Scientist: This site on the bacterial transcriptional regulator SinR mixes charged side chains with nonpolar ones across helices and loops. How does an antibody cover the greasy parts without stranding charges away from water? Here are the target and a starting Fv, numbered sequentially along each chain.

SinR: MSIMLPEIDFERIGQRVKQARIDKGYTQAELGEVIGCSNNHMSHIETGQTKVSLSLLLKLAYALDMDLNFFLMDTPYVEKDRMIDSEIANKLSQCSPSTLLSVNKIIDVLLEQQEREKDSISY

Starting Fv: VH: EVQLVESGGGLVQPGRSLRLSCTASGFIFSSFSMSWVRQAPGKGLEWVAEIQSKKNNYHTEYAESVKGRFTISRDDSKSIVYLQMNSLRTEDTALYYCTREYKLVDFDSPPGPKWLAVWGKGTTVTVSS VL: DIQMTQSPSSVSASVGDRVTITCRASQSISNYLNWYQQKPGKAPKLLIYAADRLRSGVPSRFSGSGSGTDFTLTISSLQPEDFASYFCQQSYSYPWTFGGGTKVEME

Colleague: Every structure and outcome here is a computed prediction, with no experimental check. I label antibody residues VH or VL, so unlabelled residues belong to SinR. Each design is compared with the current lead, initially the starting Fv.

Scientist: What does VH S31D + VL S56L do, in CDR-H1 and CDR-L2?

Colleague: The pair is predicted to be harmful. VH S31 hydrogen bonds to K24, and VL S56 makes a backbone hydrogen bond with E33. An aspartate might seem suited to a lysine, but the variant has no reliable pose, and neither mutation can be singled out.

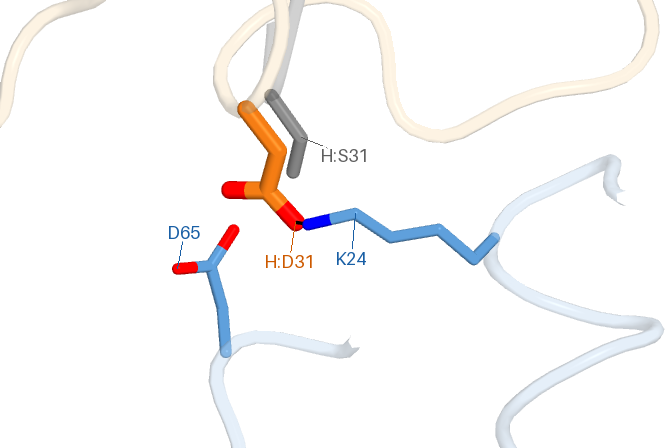
VH S31D beside K24 and D65, with the old side chain gray, the new one orange and SinR residues blue. Dashes in these pictures mark polar contacts in a single prediction; the discussion ignores those that don't recur across predictions.

Scientist: And VH S31T alone?

Colleague: It is predicted to be harmless, without displacing the lead. Threonine retains a hydroxyl and a hydrogen bond to K24, though the packing there fades, as does the hydrogen bond from VH K103 to Y62.

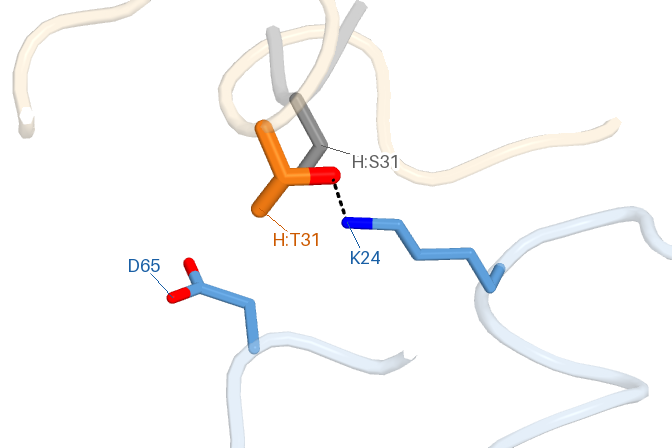
VH S31T with K24 and D65.

Scientist: What about VH Y102W, in CDR-H3?

Colleague: The calculation disfavors it. The tyrosine lies against Y26 and E30 and hydrogen bonds to E30. Tryptophan is bulkier and lacks the hydroxyl, so it may fit poorly, but the complex is too uncertain to show how.

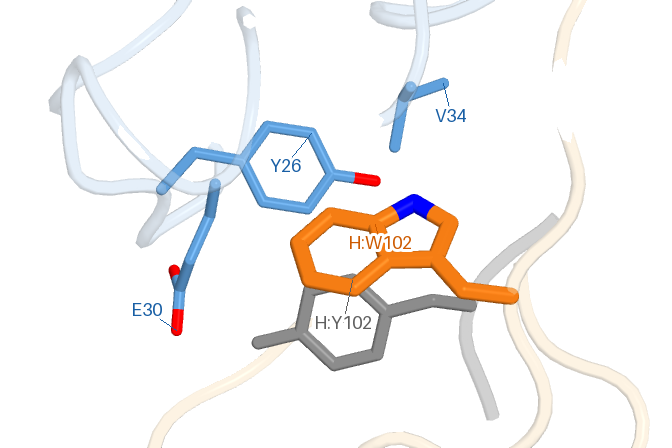
VH Y102W among Y26, E30 and V34.

Scientist: How does VH W115K + VL S56Y fare?

Colleague: The predicted effect is strongly negative. VH W115, in CDR-H3, covers E33 and V34, while VL S56 has its backbone hydrogen bond with E33. No dependable pose emerges afterward. Lysine probably cannot replace a broad ring over valine, although the larger VL side chain could also contribute.

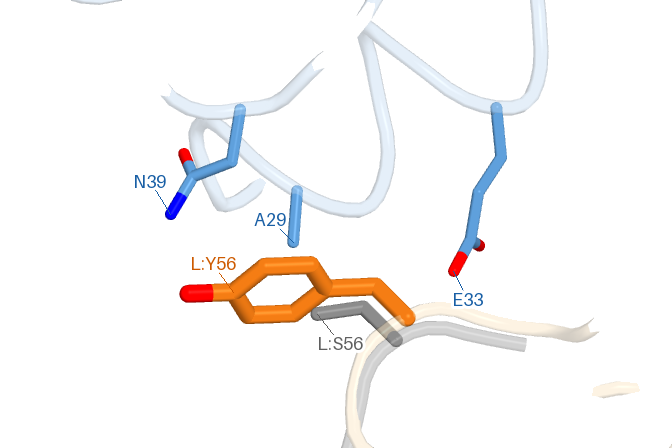
VL S56Y, overlaid on the earlier design's pose, near A29, E33 and N39.

Scientist: Elsewhere in CDR-H3, what of VH F107G + VH L116M?

Colleague: That comes out neutral in the calculation, so the lead stands. VH F107 rests on L58 and K59, whereas glycine only grazes K59. Neither residue at VH 116 makes steady contact. VH V105 gains packing against V34, which might offset the missing ring.

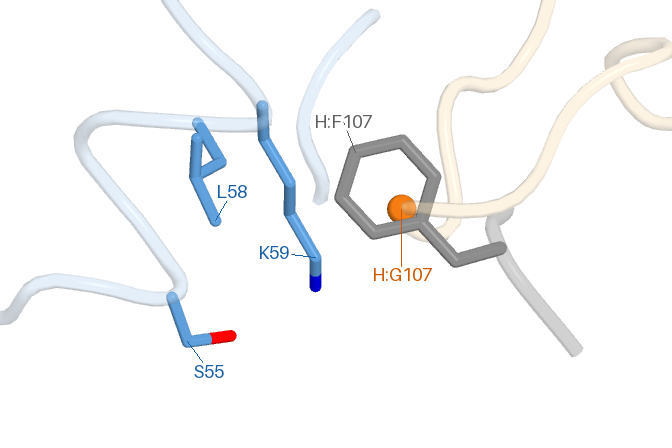
VH F107G beside S55, L58 and K59.

Scientist: What happens with VH F27S, in CDR-H1?

Colleague: It is predicted to be helpful and becomes the current lead. The phenylalanine only brushes D23, K24 and G25, and serine brushes just G25. Removing a large, underused ring may let the loop settle differently. The contacts don't explain the gain, though: VH I28 stops packing on K24, and VH R100 loses its salt bridge to E30.

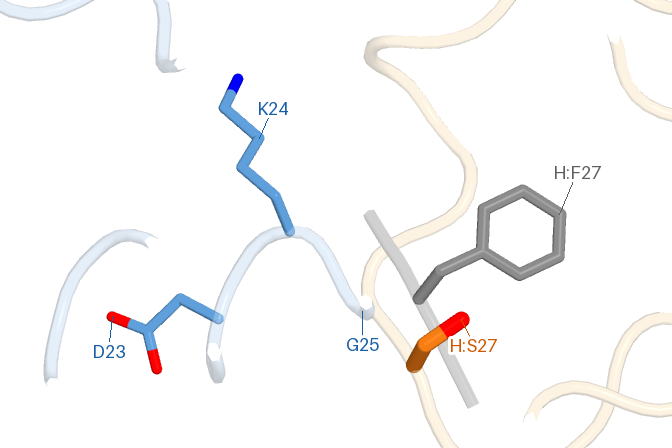
VH F27S near D23, K24 and G25.

Scientist: And VH Y102V + VH L104S?

Colleague: This pair is disfavored by the calculation. In the current lead, the tyrosine spans Y26, E30 and V34 and hydrogen bonds to E30, while valine scarcely reaches V34. VH 104 is peripheral with either side chain. VH W115 also loses its packing on V34, although the VH R100 salt bridge returns. Valine may simply be too short, but its effect isn't isolated.

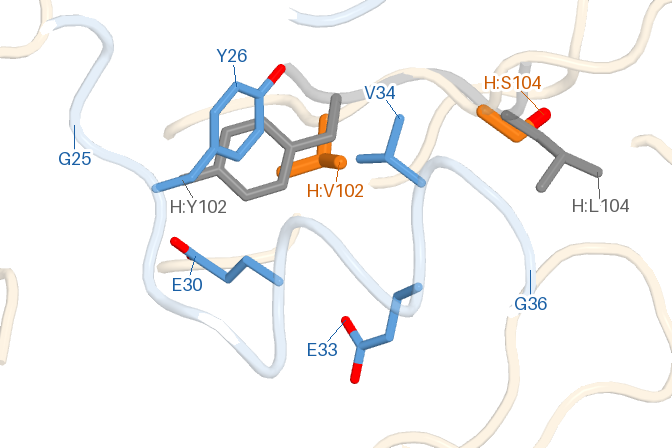
VH Y102V + VH L104S with Y26, E30, E33, V34 and G36.

Scientist: What do the charge changes in VH I28K + VH K103E do?

Colleague: Their predicted effect is positive, and both carry forward into the current lead. VH I28 has packing and a backbone hydrogen bond with D23, whereas lysine only skims D23, K24 and G25. VH 103 stays at the fringe of V34 and Y62, and VH S31 gains a backbone hydrogen bond to K24. Lysine may suit this polar edge better than isoleucine, but neither new charge forms a salt bridge, and the credit can't be divided.

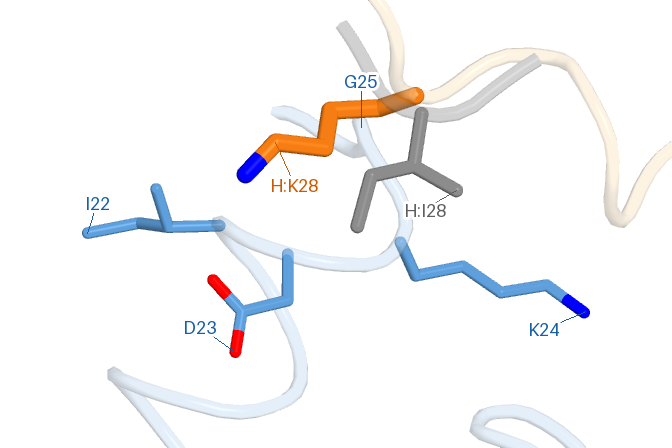
VH I28K alongside I22, D23, K24 and G25.

Scientist: How about VH S31K + VH V105D?

Colleague: The calculation strongly disfavors it. VH V105, in CDR-H3, nestles among V34, K59, Y62 and A63, its backbone hydrogen bonded to that of V34, while VH S31 engages K24. The variant cannot be placed with confidence. Burying aspartate in that largely nonpolar pocket is probably costly, and the new lysine could repel K24.

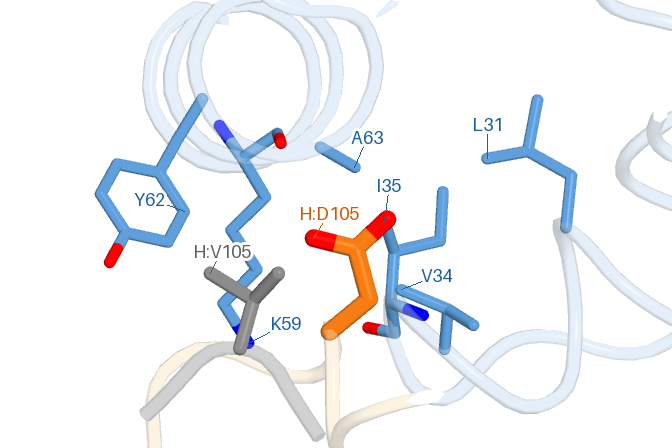
VH V105D, overlaid on the earlier design's pose, among V34, K59, Y62 and A63.

Scientist: What comes of VH Y102W + VH W115M?

Colleague: It is predicted to be very harmful. Tryptophan at VH 102 contacts E30, E33 and V34, giving up Y26 and the hydrogen bond to E30. Methionine makes no steady contact where VH W115 covers E33 and V34 in the lead. The salt bridge from VH K55, in CDR-H2, to D65 also disappears, suggesting that the disturbance spreads.

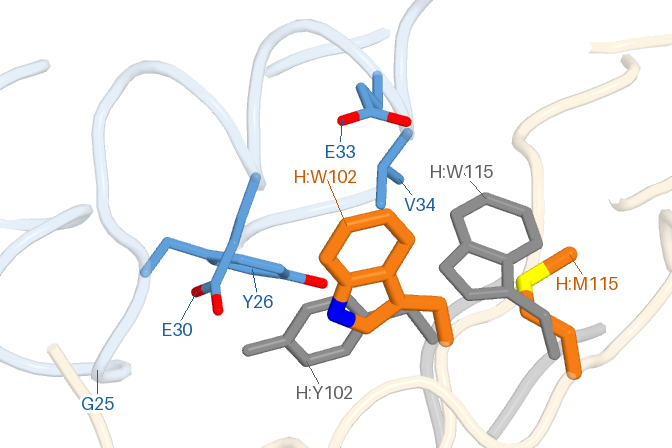
VH Y102W + VH W115M with Y26, E30, E33 and V34.

Scientist: What does VH S31T do on the current lead?

Colleague: The predicted effect is neutral, and the mutation isn't kept. Serine's backbone hydrogen bond and packing with K24 give way to a hydrogen bond from threonine to the same residue, apparently an even trade.

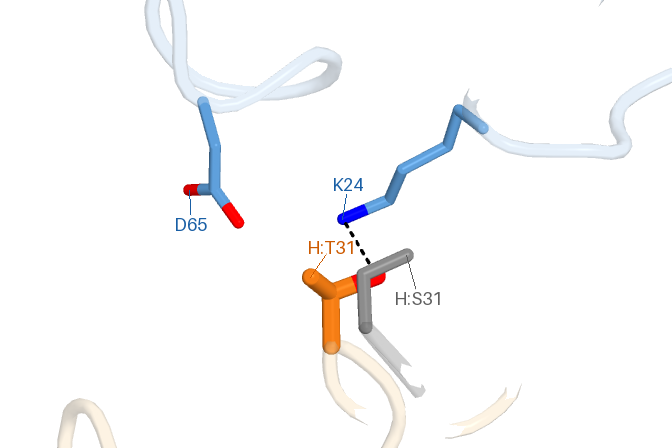
VH S31T next to K24 and D65.

Scientist: And VL Y49K + VL R55G?

Colleague: Together they are predicted to be harmful. VL Y49, a framework residue, leans on E33 and hydrogen bonds to its backbone. Lysine keeps the packing and exchanges that bond for a salt bridge. VL R55, in CDR-L2, lightly touches E30 and E33, and glycine only E33. VH S31 also loses its backbone bond to K24. The new ion pair may not repay the lost ring or a more flexible loop.

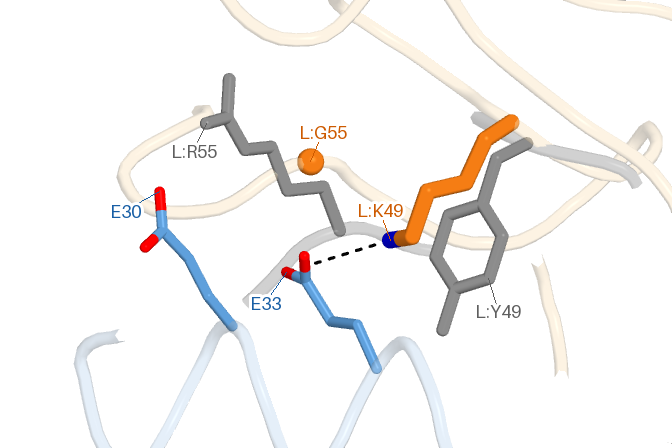
VL Y49K + VL R55G facing E30 and E33.

Scientist: What about VH V105N by itself?

Colleague: That has a large negative predicted effect. Valine's pocket contacts and backbone bond to V34 are replaced by no trustworthy pose at all. Asparagine is similar in size, so polarity is the likely problem: its amide would shed water with few partners to compensate.

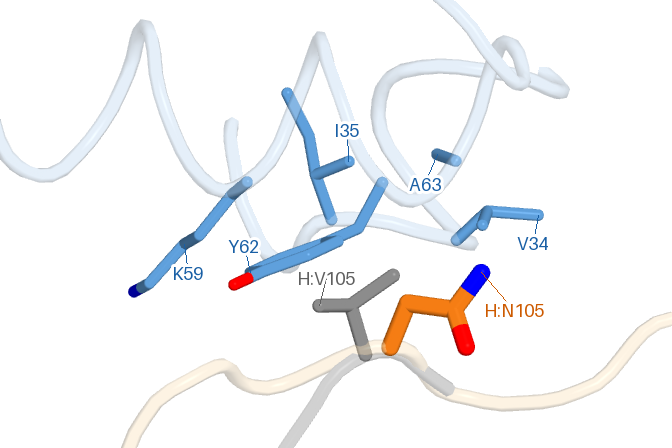
VH V105N among V34, I35, K59, Y62 and A63.

Scientist: How does VH Y102K + VH V105L compare?

Colleague: It is heavily disfavored by the calculation. Lysine forms a salt bridge with E33 but abandons the tyrosine's contacts with Y26, E30 and V34. Leucine keeps the backbone bond and most of valine's packing, losing A63. VH S31 and VH F32 also lose contacts with K24. Uncovering the Y26 patch is a plausible cause, though leucine's extra bulk may matter too.

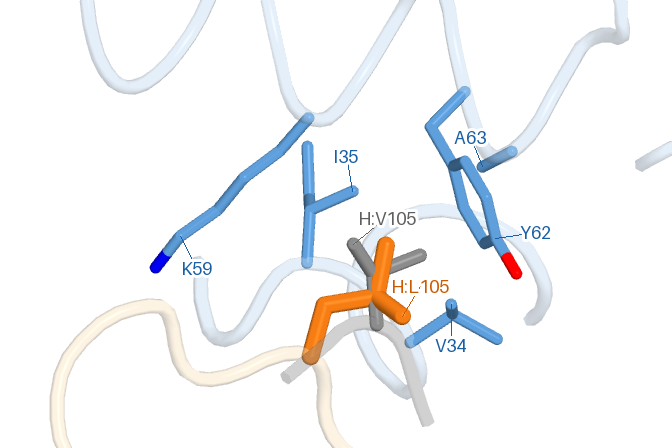
VH V105L with V34, I35, K59, Y62 and A63.

Scientist: And VH S31E + VH L104W?

Colleague: The pair is predicted to be markedly harmful. Glutamate preserves serine's contacts with K24 and adds a salt bridge, but it also approaches the negative D65. Tryptophan settles on G36, whereas leucine merely brushes E33 and V34. Charge repulsion or an awkwardly large ring could outweigh the added contacts.

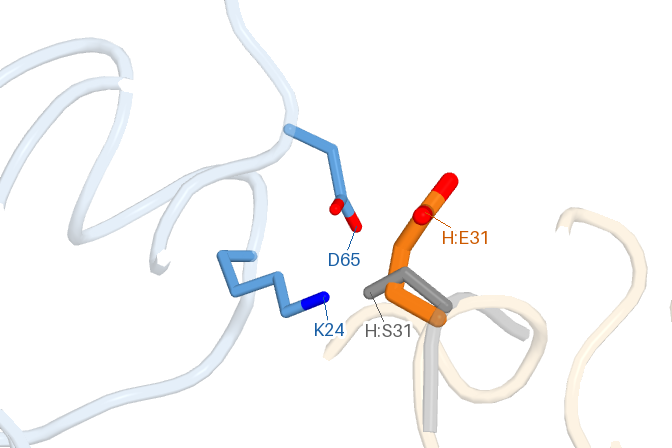
VH S31E near K24 and D65.

Scientist: What does VH S31T + VH Y102L give?

Colleague: The calculation favors it, making it the current lead. Leucine covers Y26, E30 and V34 as tyrosine does, without the hydrogen bond, and VH R100 regains its salt bridge to E30. Threonine hydrogen bonds to the K24 backbone and extends its packing to Y26, while VH F32 trades K24 for G25. Since VH S31T alone is neutral, leucine probably drives the gain, perhaps in cooperation with threonine.

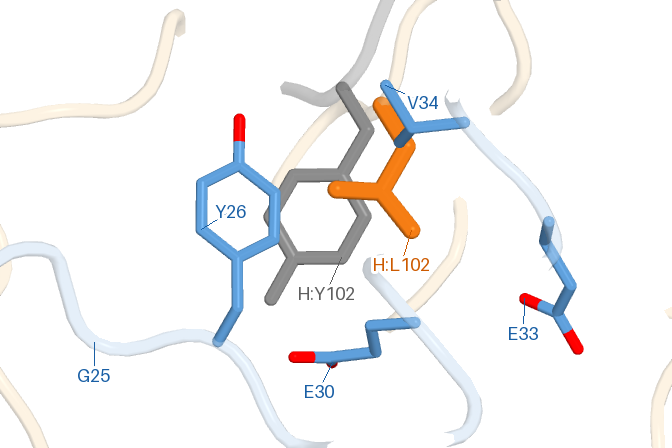
VH Y102L among G25, Y26, E30, E33 and V34.

Scientist: Which design ranks best overall?

Colleague: That one, carrying VH F27S + VH I28K + VH S31T + VH Y102L + VH K103E. It is strongly favored over the start, with moderate confidence in its predicted interface.

Final Fv: VH: EVQLVESGGGLVQPGRSLRLSCTASGSKFSTFSMSWVRQAPGKGLEWVAEIQSKKNNYHTEYAESVKGRFTISRDDSKSIVYLQMNSLRTEDTALYYCTRELELVDFDSPPGPKWLAVWGKGTTVTVSS VL: DIQMTQSPSSVSASVGDRVTITCRASQSISNYLNWYQQKPGKAPKLLIYAADRLRSGVPSRFSGSGSGTDFTLTISSLQPEDFASYFCQQSYSYPWTFGGGTKVEME

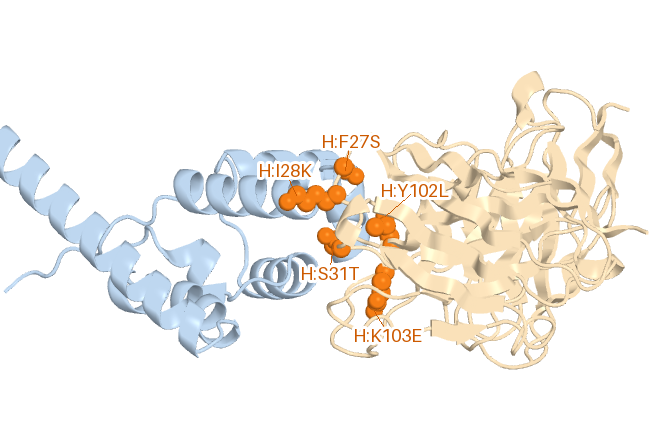
The whole final complex, with SinR pale blue, the antibody pale orange and side chains that differ from the start as orange spheres.

Scientist: So what does this target want from a binder?

Colleague: The predictions favor well-fitted nonpolar packing around V34. That means valine at VH 105, pairing its backbone with V34, and leucine at VH 102, reaching across to Y26. Tyrosine is serviceable at VH 102, while designs with tryptophan, valine or lysine there fall behind. VH W115 and VL Y49 appear worth keeping over E33, though each is only changed alongside another mutation. The VH F107 ring seems more dispensable.

Around that center, the favored design has serine at VH 27, a small hydroxyl side chain at VH 31 for K24, and salt bridges from VH R100 to E30 and VH K55 to D65. The predictions argue against polar side chains at VH 105 and, from paired mutations only, against charges at VH 31 or trading an interface ring for lysine to gain a salt bridge.